# Fitting a nanobody to an acidic face of a SiaC family protein

One glutamate stands out at this binding site. It sits on a helix of the target, and the starting nanobody's CDR3 loop surrounds it with backbone hydrogen bonds. Nearby lie more acidic residues, a patch of threonines and a tyrosine on a loop. The target is a SiaC family regulatory phosphoprotein domain-containing protein from Bacteroidota, possibly a single domain of it. Every structure and binding effect we discuss is a computed prediction, and none is measured.

Target sequence: MENISIKSSPETPYFPEVNFDSSTGICEIAGESYMEETYKFYLPLTTWIKEYISTIKKSIELNIKLIYLNTSSTKCILDILETLKDYEDDGGQVRVVWYYDKEDPDMIDEVEDFEAESGIKIELHELV

Starting nanobody: QVQLVESGGGLVQAGGSLRLSCAASGFTVSVWRMEWYRQAPGKEREGVAIISKSGHGTRYADSVKGRFTISRDNAKNTVYLQMNSLKPEDTAVYYCNVLLLYGLGRAEIYWGQGTQVTVSA

Predicted complex (target, then binder):
């Protein structure tokens, strides 16, 4: 299956950079997610993960380096986390790492809420 | 029932000020991140301001930084948007929203009905 590579630029800072690699199962979403029509942006990402789960069936590592998410982006990320939780419940190997900005003291608390909501373990690492 | 009701909009001359209110019921505003959005005629809805659950983390769209301030009053369960140095470009319907987490994939976004702000030249 094809990889996903989406670049963000200074001219379009409202959507994140994305790199999903089918050969390794390593997936990264980085930057800020503040766009309108967020479901259009995230649908290919969710679809890719579901295809990986149904066809390749190997480990997935999701690295989230988002320093900001609006409410609609948060809903989309939660949907991805729930998809990964379902995979884990079926015996899949999943690792989720959230890189937080130390200058955002509320992010850790929000990620703990996302962990509780989705049911999947989220490792918290400082973004350096 | 979750409900968000915006108020405080109106007609104002450029350079003026308005304070918008978002009165919440059915949930406690200090538990959740709250956001203000706006939609100008013929434009996409855009984010304006965010207040974190602690009340200390705030973010603003570049177009409003230094002019708008988000705040809240936990006792009144209300979030505010103080809009200063208003420009005609700020003319829009202003909405507040919240994402509530209910567990087990039942997270849901709620929007208010909006309040109109019109800034005349």
């Amino acid at each position: 299956m094809e990889n996903i590579s989406i670049k963000s630029s200074p001219e379009t800072p409202y959507f994140p950079e994305v790199n999903f690699d089918s050969s390794t199962g390593i997936c990264e979403i980085a930057g800020e997610s503040y766009m309108e029509e967020t479901y259009k942006f995230y649908l290919p990402l969710t679809t890719w993960i579901k295809e990986y789960i149904s066809t390749i069936k190997k480990s997935i590592e999701l690295n989230i380096k988002l320093i900001y998410l609006n409410t609609s982006s948060t809903k989309c990320i939660l949907d991805i986390l729930e998809t990964l939780k379902d995979y884990e419940d079926d015996g899949g190997q999943v690792r989720v790492v959230w890189y937080y900005d130390k200058e955002d003291p509320d992010m850790i608390d929000e990620v703990e809420d996302f962990e509780a909501e989705s049911g999947i373990k989220i490792e918290l690492h400082e973004l350096v | 029932q979750v409900q968000l009701v915006e108020s405080g909009g109106g007609l104002v001359q450029a350079g003026g000020s308005l304070r918008l209110s978002c009165a919440a019921s059915g949930f406690t505003v200090s538990v959740w991140r709250m956001e203000w959005y706006r939609q100008a005629p013929g434009k996409e809805r855009e984010g304006v301001a965010i207040i974190s659950k602690s009340g200390h983390g705030t973010r603003y769209a570049d177009s409003v930084k230094g002019r708008f301030t988000i705040s809240r009053d936990n006792a009144k369960n209300t979030v505010y948007l103080q809009m200063n140095s208003l420009k005609p470009e700020d003319t829009a319907v202003y909405y507040c929203n919240v994402l509530l987490l209910y567990g087990l994939g039942r997270a849901e976004i709620y929007w208010g009905q909006g309040t109109q702000v019109t800034v005349s030249a």

Numbering runs sequentially along each chain and follows no antibody scheme. Every replacement is in the binder, and each step is built on and compared with the current lead, the best design so far.

## 1. Leu99Met and Gly103Thr

Leu99Met with Gly103Thr: keep or toss, binding-wise?

Result: Toss; predicted binding worsens sharply. Both positions are in CDR3. In the current lead, Leu99 rests against the target's Thr71, Thr74 and Lys75, while the backbone of Gly103 hydrogen-bonds to target Glu117. The variant cannot be placed reliably on the target, so we have no new contacts to read. Glycine allows backbone shapes that branched threonine resists, which may matter here, but the flexible methionine could also be responsible.

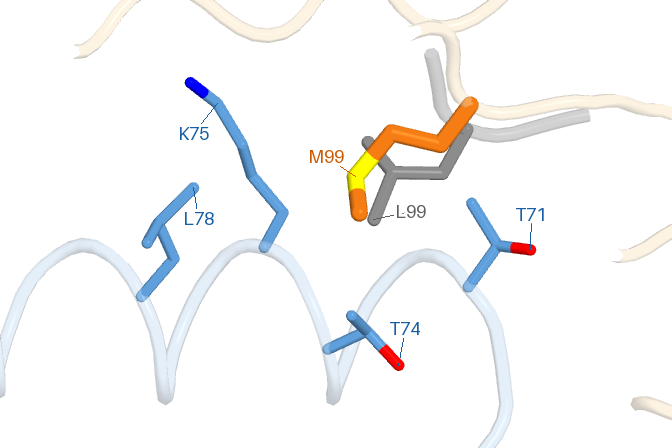
Leu99Met beside target Thr71, Thr74, Lys75 and Leu78, with the old side chain gray, the new one orange and the target's residues blue. Each close-up shows one of several predicted models, with close polar atoms joined by dashes; a bond that most other predictions lack is treated as absent in the text.

## 2. Asn97Ser and Gly105Lys

Should we expect Asn97Ser with Gly105Lys to boost binding?

Result: No, expect a steep decline. In CDR3, Gly105 only grazes the target, whereas lysine lies against target Glu82 and forms a salt bridge with Asp86. However, binder Asn97 has a hydrogen bond and close packing with target Thr71, which the shorter serine hardly reaches. That loss plausibly outweighs the new charge pair, though the two replacements are not separated.

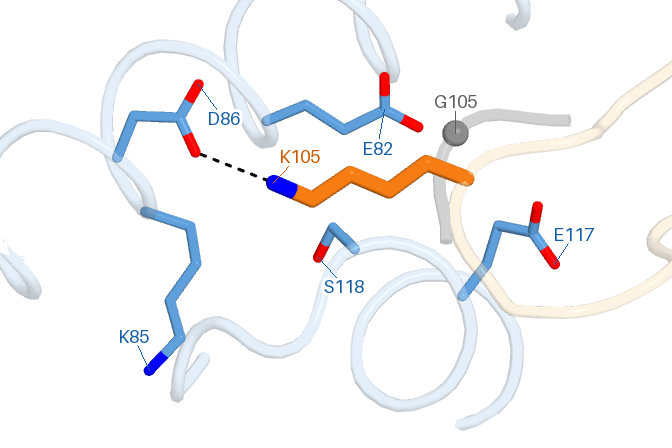
Gly105Lys with target Glu82, Asp86 and Glu117.

## 3. Gly47Tyr and Gly103Ser

Is Gly47Tyr with Gly103Ser tolerated without loss of affinity?

Result: No, much of the predicted affinity is lost. Framework Gly47 has no consistent target contact, and CDR3 Gly103 offers its backbone to target Glu117. With both replaced, no dependable arrangement of the complex emerges. Perhaps even a small side chain disturbs the loop at 103, or perhaps the bulky tyrosine finds no room.

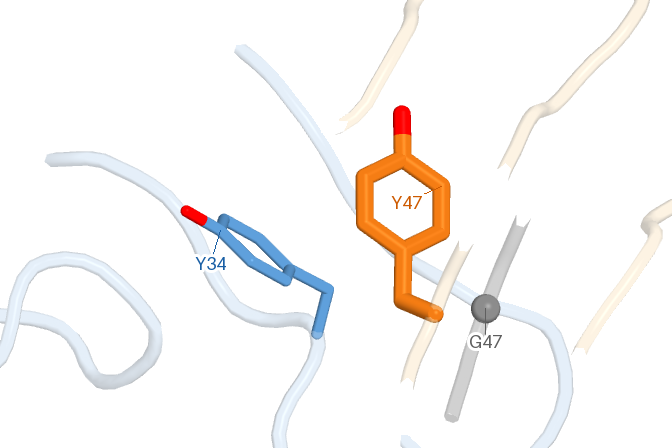
Gly47Tyr near target Tyr34.

## 4. Ile50Tyr and Leu99Phe

Does Ile50Tyr with Leu99Phe impair binding to the target?

Result: Yes, modelled binding is badly impaired. Both positions keep their partners: CDR2 residue 50 meets target Tyr68, and CDR3 residue 99 meets target Thr71, Thr74 and Lys75. Binder Glu35 gains hydrogen bonds, but binder Ala107 and Ile109 part from target Lys75 and Ser72, respectively. One reading is that the larger ring at 99 pushes the neighboring stretch of CDR3 off this helix.

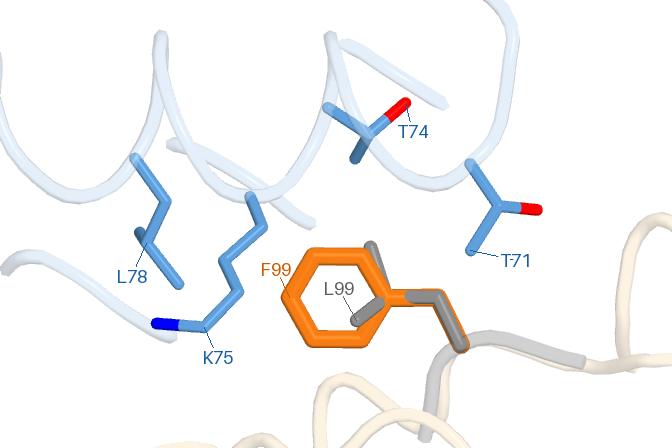
Leu99Phe among target Thr71, Thr74, Lys75 and Leu78.

## 5. Ile50Phe and Gly105Arg

Ile50Phe with Gly105Arg: do we keep the pair or toss it?

Result: Keep; predicted binding improves, and this variant becomes the current lead. Phe50 sits against target Tyr68, as isoleucine does, now ring to ring. Where glycine offers almost nothing, Arg105 lies along target Glu82, forms a salt bridge with Asp86 and hydrogen-bonds through its backbone to Glu117. Binder Glu35 also gains a hydrogen bond to target Tyr68. A long, positive side chain seems well suited to this acidic patch, although the credit belongs to the pair.

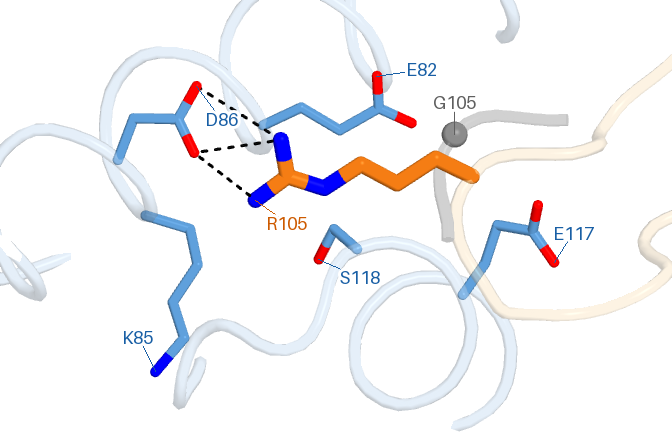
Gly105Arg with target Glu82, Asp86 and Glu117.

## 6. Phe50Tyr

Should we expect a boost from Phe50Tyr?

Result: No, expect little change, so Phe50 stays. Either ring leans on target Tyr68, and the added hydroxyl finds no new partner. Binder Arg33 loses its packing against target Glu110 at no evident cost. Think back to step 4: since tyrosine is acceptable here, Leu99Phe is the likelier cause of that decline.

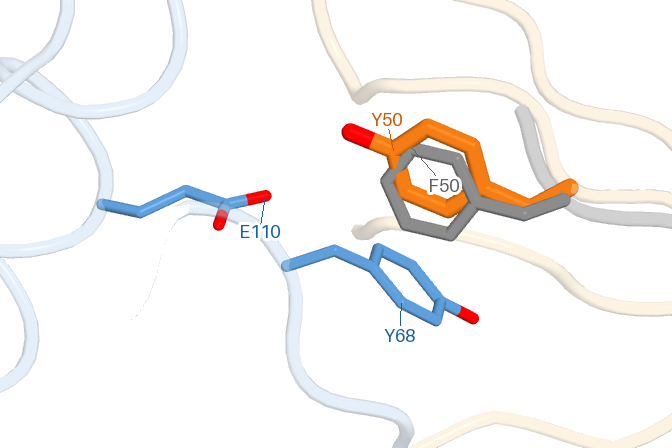
Phe50Tyr with target Tyr68 and Glu110.

## 7. Asn97Gln and Leu99Ile

Can the binder take Asn97Gln and Leu99Ile without losing affinity?

Result: No, computed affinity falls a long way. In the current lead, Asn97 hydrogen-bonds to target Thr71, and Leu99 fits against target Thr71 and Thr74. The variant has no trustworthy bound structure. Both replacements look conservative, but glutamine carries its amide one carbon farther out and isoleucine branches closer to the backbone. This patch may demand an exact shape.

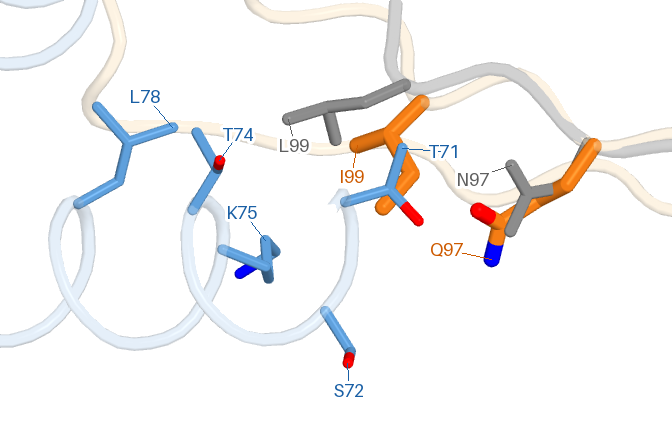
Leu99Ile and Asn97Gln, laid onto the earlier design's pose, near target Thr71, Thr74 and Lys75.

## 8. Lys53Arg

Does Lys53Arg impair binding?

Result: No, it improves predicted binding and joins the current lead. In CDR2, Lys53 forms a salt bridge with target Asp113. Arginine keeps that bridge and also settles against target Asp106, Asp109 and Glu110, while binder Glu35 gives up its packing with target Thr71. This replacement comes alone, so it earns the credit. The charge is unchanged, which suggests that arginine's reach and broad guanidinium group cover the acidic helix better.

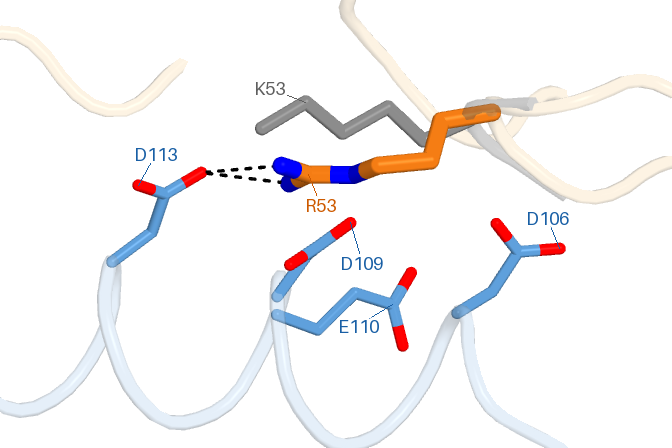
Lys53Arg facing target Asp106, Asp109, Glu110 and Asp113.

## 9. Leu101Ile

Leu101Ile: keep or toss, as far as binding goes?

Result: Either. Predicted binding is about the same, and the current lead retains leucine. Both isomers at this CDR3 position touch target Asp113, Phe114 and Glu117, and isoleucine also reaches Leu78. Meanwhile, hydrogen bonds from binder Glu35 to target Thr71 and from binder Tyr102 to target Glu117 disappear. The gains and losses may simply cancel.

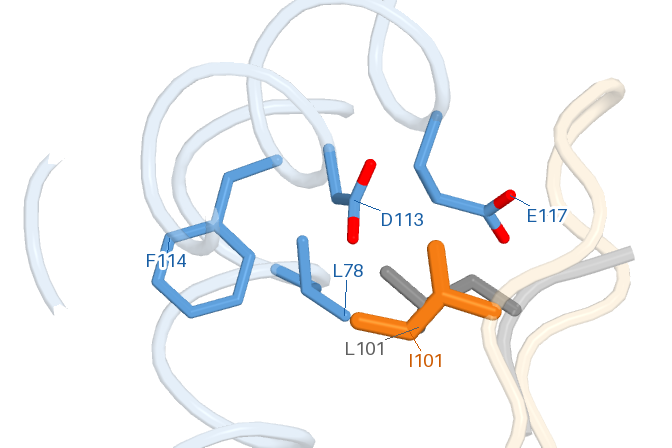
Leu101Ile among target Leu78, Asp113, Phe114 and Glu117.

## 10. Phe50Tyr and Leu101Ile

Should we expect Phe50Tyr and Leu101Ile together to boost binding?

Result: No, expect essentially no change; the current lead stands. Tyr50 preserves the contact with target Tyr68, and Ile101 those with target Asp113, Phe114 and Glu117. Binder Tyr102 again loses its backbone hydrogen bond, and binder Ala107 leaves target Lys75. Two replacements that are neutral separately remain so together.

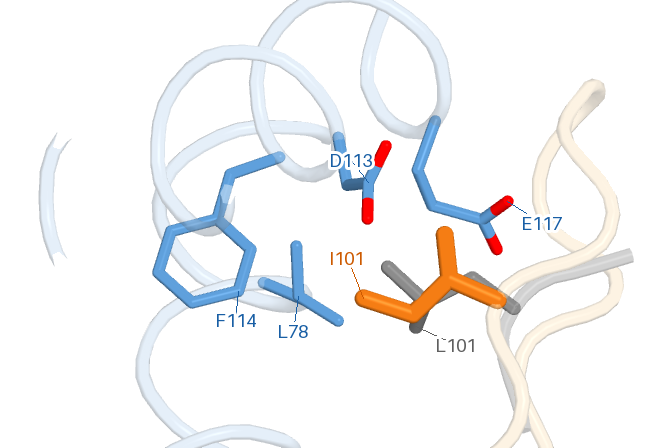
Leu101Ile alongside target Leu78, Asp113, Phe114 and Glu117.

## 11. Phe50Tyr with Arg53 in place

Is Phe50Tyr alone tolerated now that the binder carries Arg53?

Result: Yes, with modelled affinity roughly unchanged, and Phe50 remains. The ring still meets target Tyr68. Elsewhere, binder Glu35 trades a hydrogen bond to target Thr71 for packing, and binder Glu44 comes against target Glu37. Once more, the hydroxyl appears to make little difference.

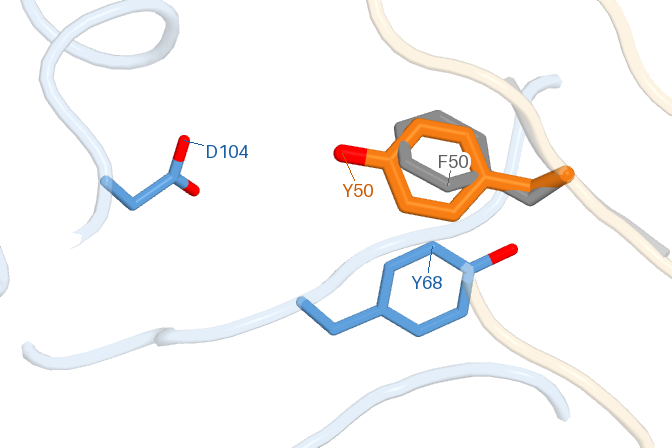
Phe50Tyr with target Tyr68 and Asp104.

## 12. Val98Ile and Leu101Arg

Do Val98Ile and Leu101Arg impair binding?

Result: Yes, predicted binding is severely impaired. In CDR3, Val98 merely brushes target Thr71, whereas Leu101 nestles against target Asp113, Phe114 and Glu117. How the variant would sit is uncertain. Acidic neighbors might seem to invite arginine, but placing a charge against the target's nonpolar Phe114 could be costly. We cannot exclude a contribution from Val98Ile.

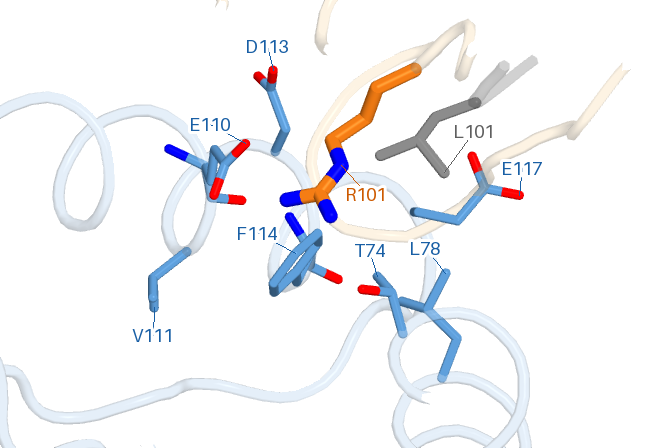
Leu101Arg, laid onto the earlier design's pose, near target Leu78, Asp113, Phe114 and Glu117.

## 13. Val98Ile and Gly103Gln

Val98Ile with Gly103Gln: keep or toss?

Result: Toss; computed binding is far worse. Ile98 makes no lasting target contact, and Gln103 only skims target Glu117, without glycine's backbone hydrogen bond. The changes spread: binder Trp32 now touches target Thr74, Glu110 and Phe114, while binder Arg53 loses its packing along the acidic helix. Every variant replacing Gly103 has fared poorly, which suggests that the loop needs glycine, though each also carries a second replacement.

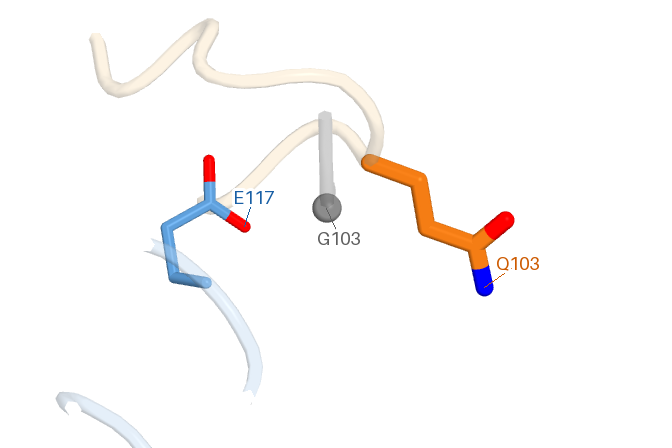
Gly103Gln beside target Glu117.

## 14. Arg53Tyr and Arg105Lys

Is a boost likely from Arg53Tyr with Arg105Lys?

Result: No, expect a large decline. In the current lead, Arg53 pairs with target Asp113 and Arg105 with target Asp86. Without these arginines, the binder finds no convincing placement. Tyrosine removes a positive charge facing an acidic cluster, and lysine keeps its charge but has fewer hydrogen-bond donors. The lost charge is the more obvious suspect, but this step cannot prove it.

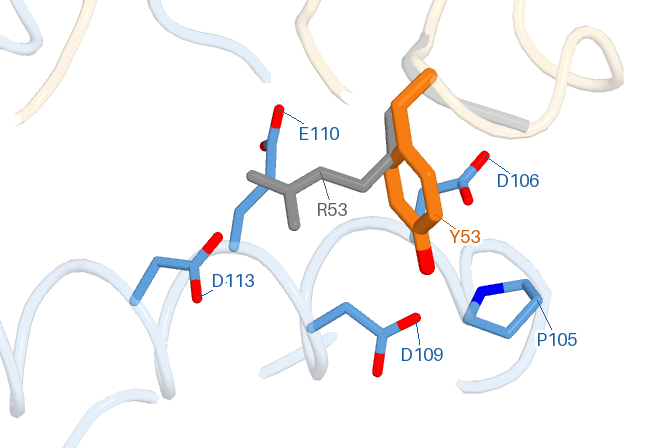
Arg53Tyr, laid onto the earlier design's pose, near target Asp106, Asp109, Glu110 and Asp113.

## 15. Leu100Ile and Leu101Ile

Are Leu100Ile and Leu101Ile tolerated without loss of affinity?

Result: Yes, and predicted affinity even improves, so both enter the current lead. CDR3 residue 100 has no stable target contact before or after, and Ile101 keeps leucine's partners, target Asp113, Phe114 and Glu117. Binder Glu44 and Ile109 gain packing with target Glu36 and Lys75, respectively, while several backbone hydrogen bonds to target Glu117 vanish. These contacts do not readily explain the gain. Since Leu101Ile alone is neutral in step 9, Leu100Ile appears to be needed, perhaps to shape the loop together with its neighbor.

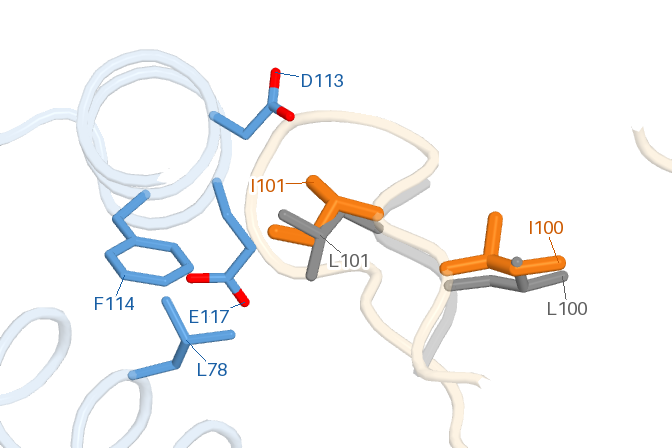
Leu101Ile and Leu100Ile with target Leu78, Asp113, Phe114 and Glu117.

## 16. Asn97Gly and Arg105Lys

Does Asn97Gly with Arg105Lys impair binding?

Result: Yes, predicted binding is greatly impaired, and the current lead stands. Gly97 loses both the hydrogen bond and the packing that asparagine makes with target Thr71. Lys105 keeps the salt bridge to target Asp86 and still lies against Glu82, but lacks arginine's hydrogen bond to that glutamate's backbone. As in step 2, losing Asn97 is a plausible cause, though both variants also have lysine at 105.

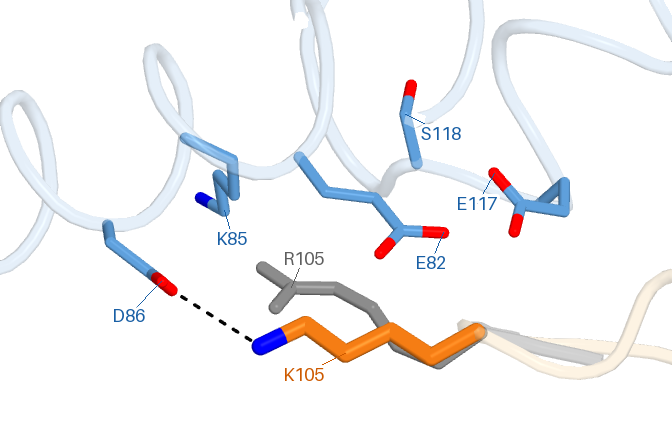
Arg105Lys with target Glu82, Asp86 and Glu117.

## What this target wants

The best design overall comes from step 15 and carries Ile50Phe, Lys53Arg, Leu100Ile, Leu101Ile and Gly105Arg. It is predicted to bind far better than the starting nanobody, and its interface is modelled with confidence.

Final nanobody: QVQLVESGGGLVQAGGSLRLSCAASGFTVSVWRMEWYRQAPGKEREGVAFISRSGHGTRYADSVKGRFTISRDNAKNTVYLQMNSLKPEDTAVYYCNVLIIYGLRRAEIYWGQGTQVTVSA

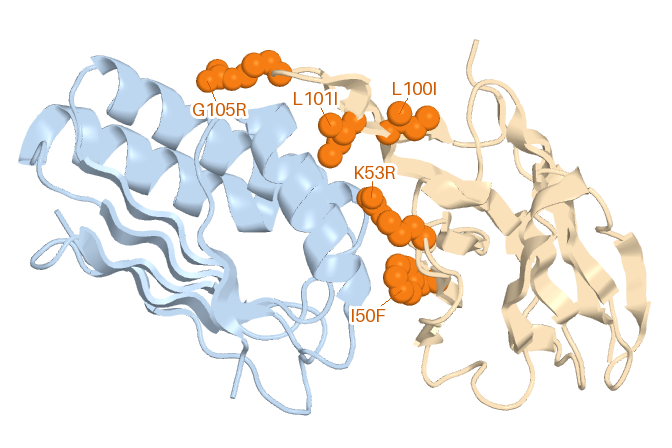
The whole final complex, with the target pale blue, the binder pale orange and the side chains that differ from the start as orange spheres.

The predictions favor arginine where the binder faces the acidic helices: at 53, reaching target Asp113 and its neighbors, and at 105, reaching target Glu82 and Asp86. Unchanged binder residues complete the polar network. Arg33 pairs with target Glu110 and Arg59 with target Glu32, while Ser52 and Ser54 hydrogen-bond to target Asp106.

For packing, they favor phenylalanine or tyrosine at binder position 50, against target Tyr68, and leucine or isoleucine at 101, against target Phe114, with isoleucine at both 100 and 101 doing best. At the target's threonine patch, they favor keeping binder Asn97 and Leu99.

They argue against reshaping binder residues 97 and 99, giving Gly103 a side chain, putting a charge at 101 or removing the one at 53. These warnings all come from paired replacements, so each is an inference. Taken together, the predictions favor long positive side chains on the acidic patches and closely fitted, uncharged ones between them.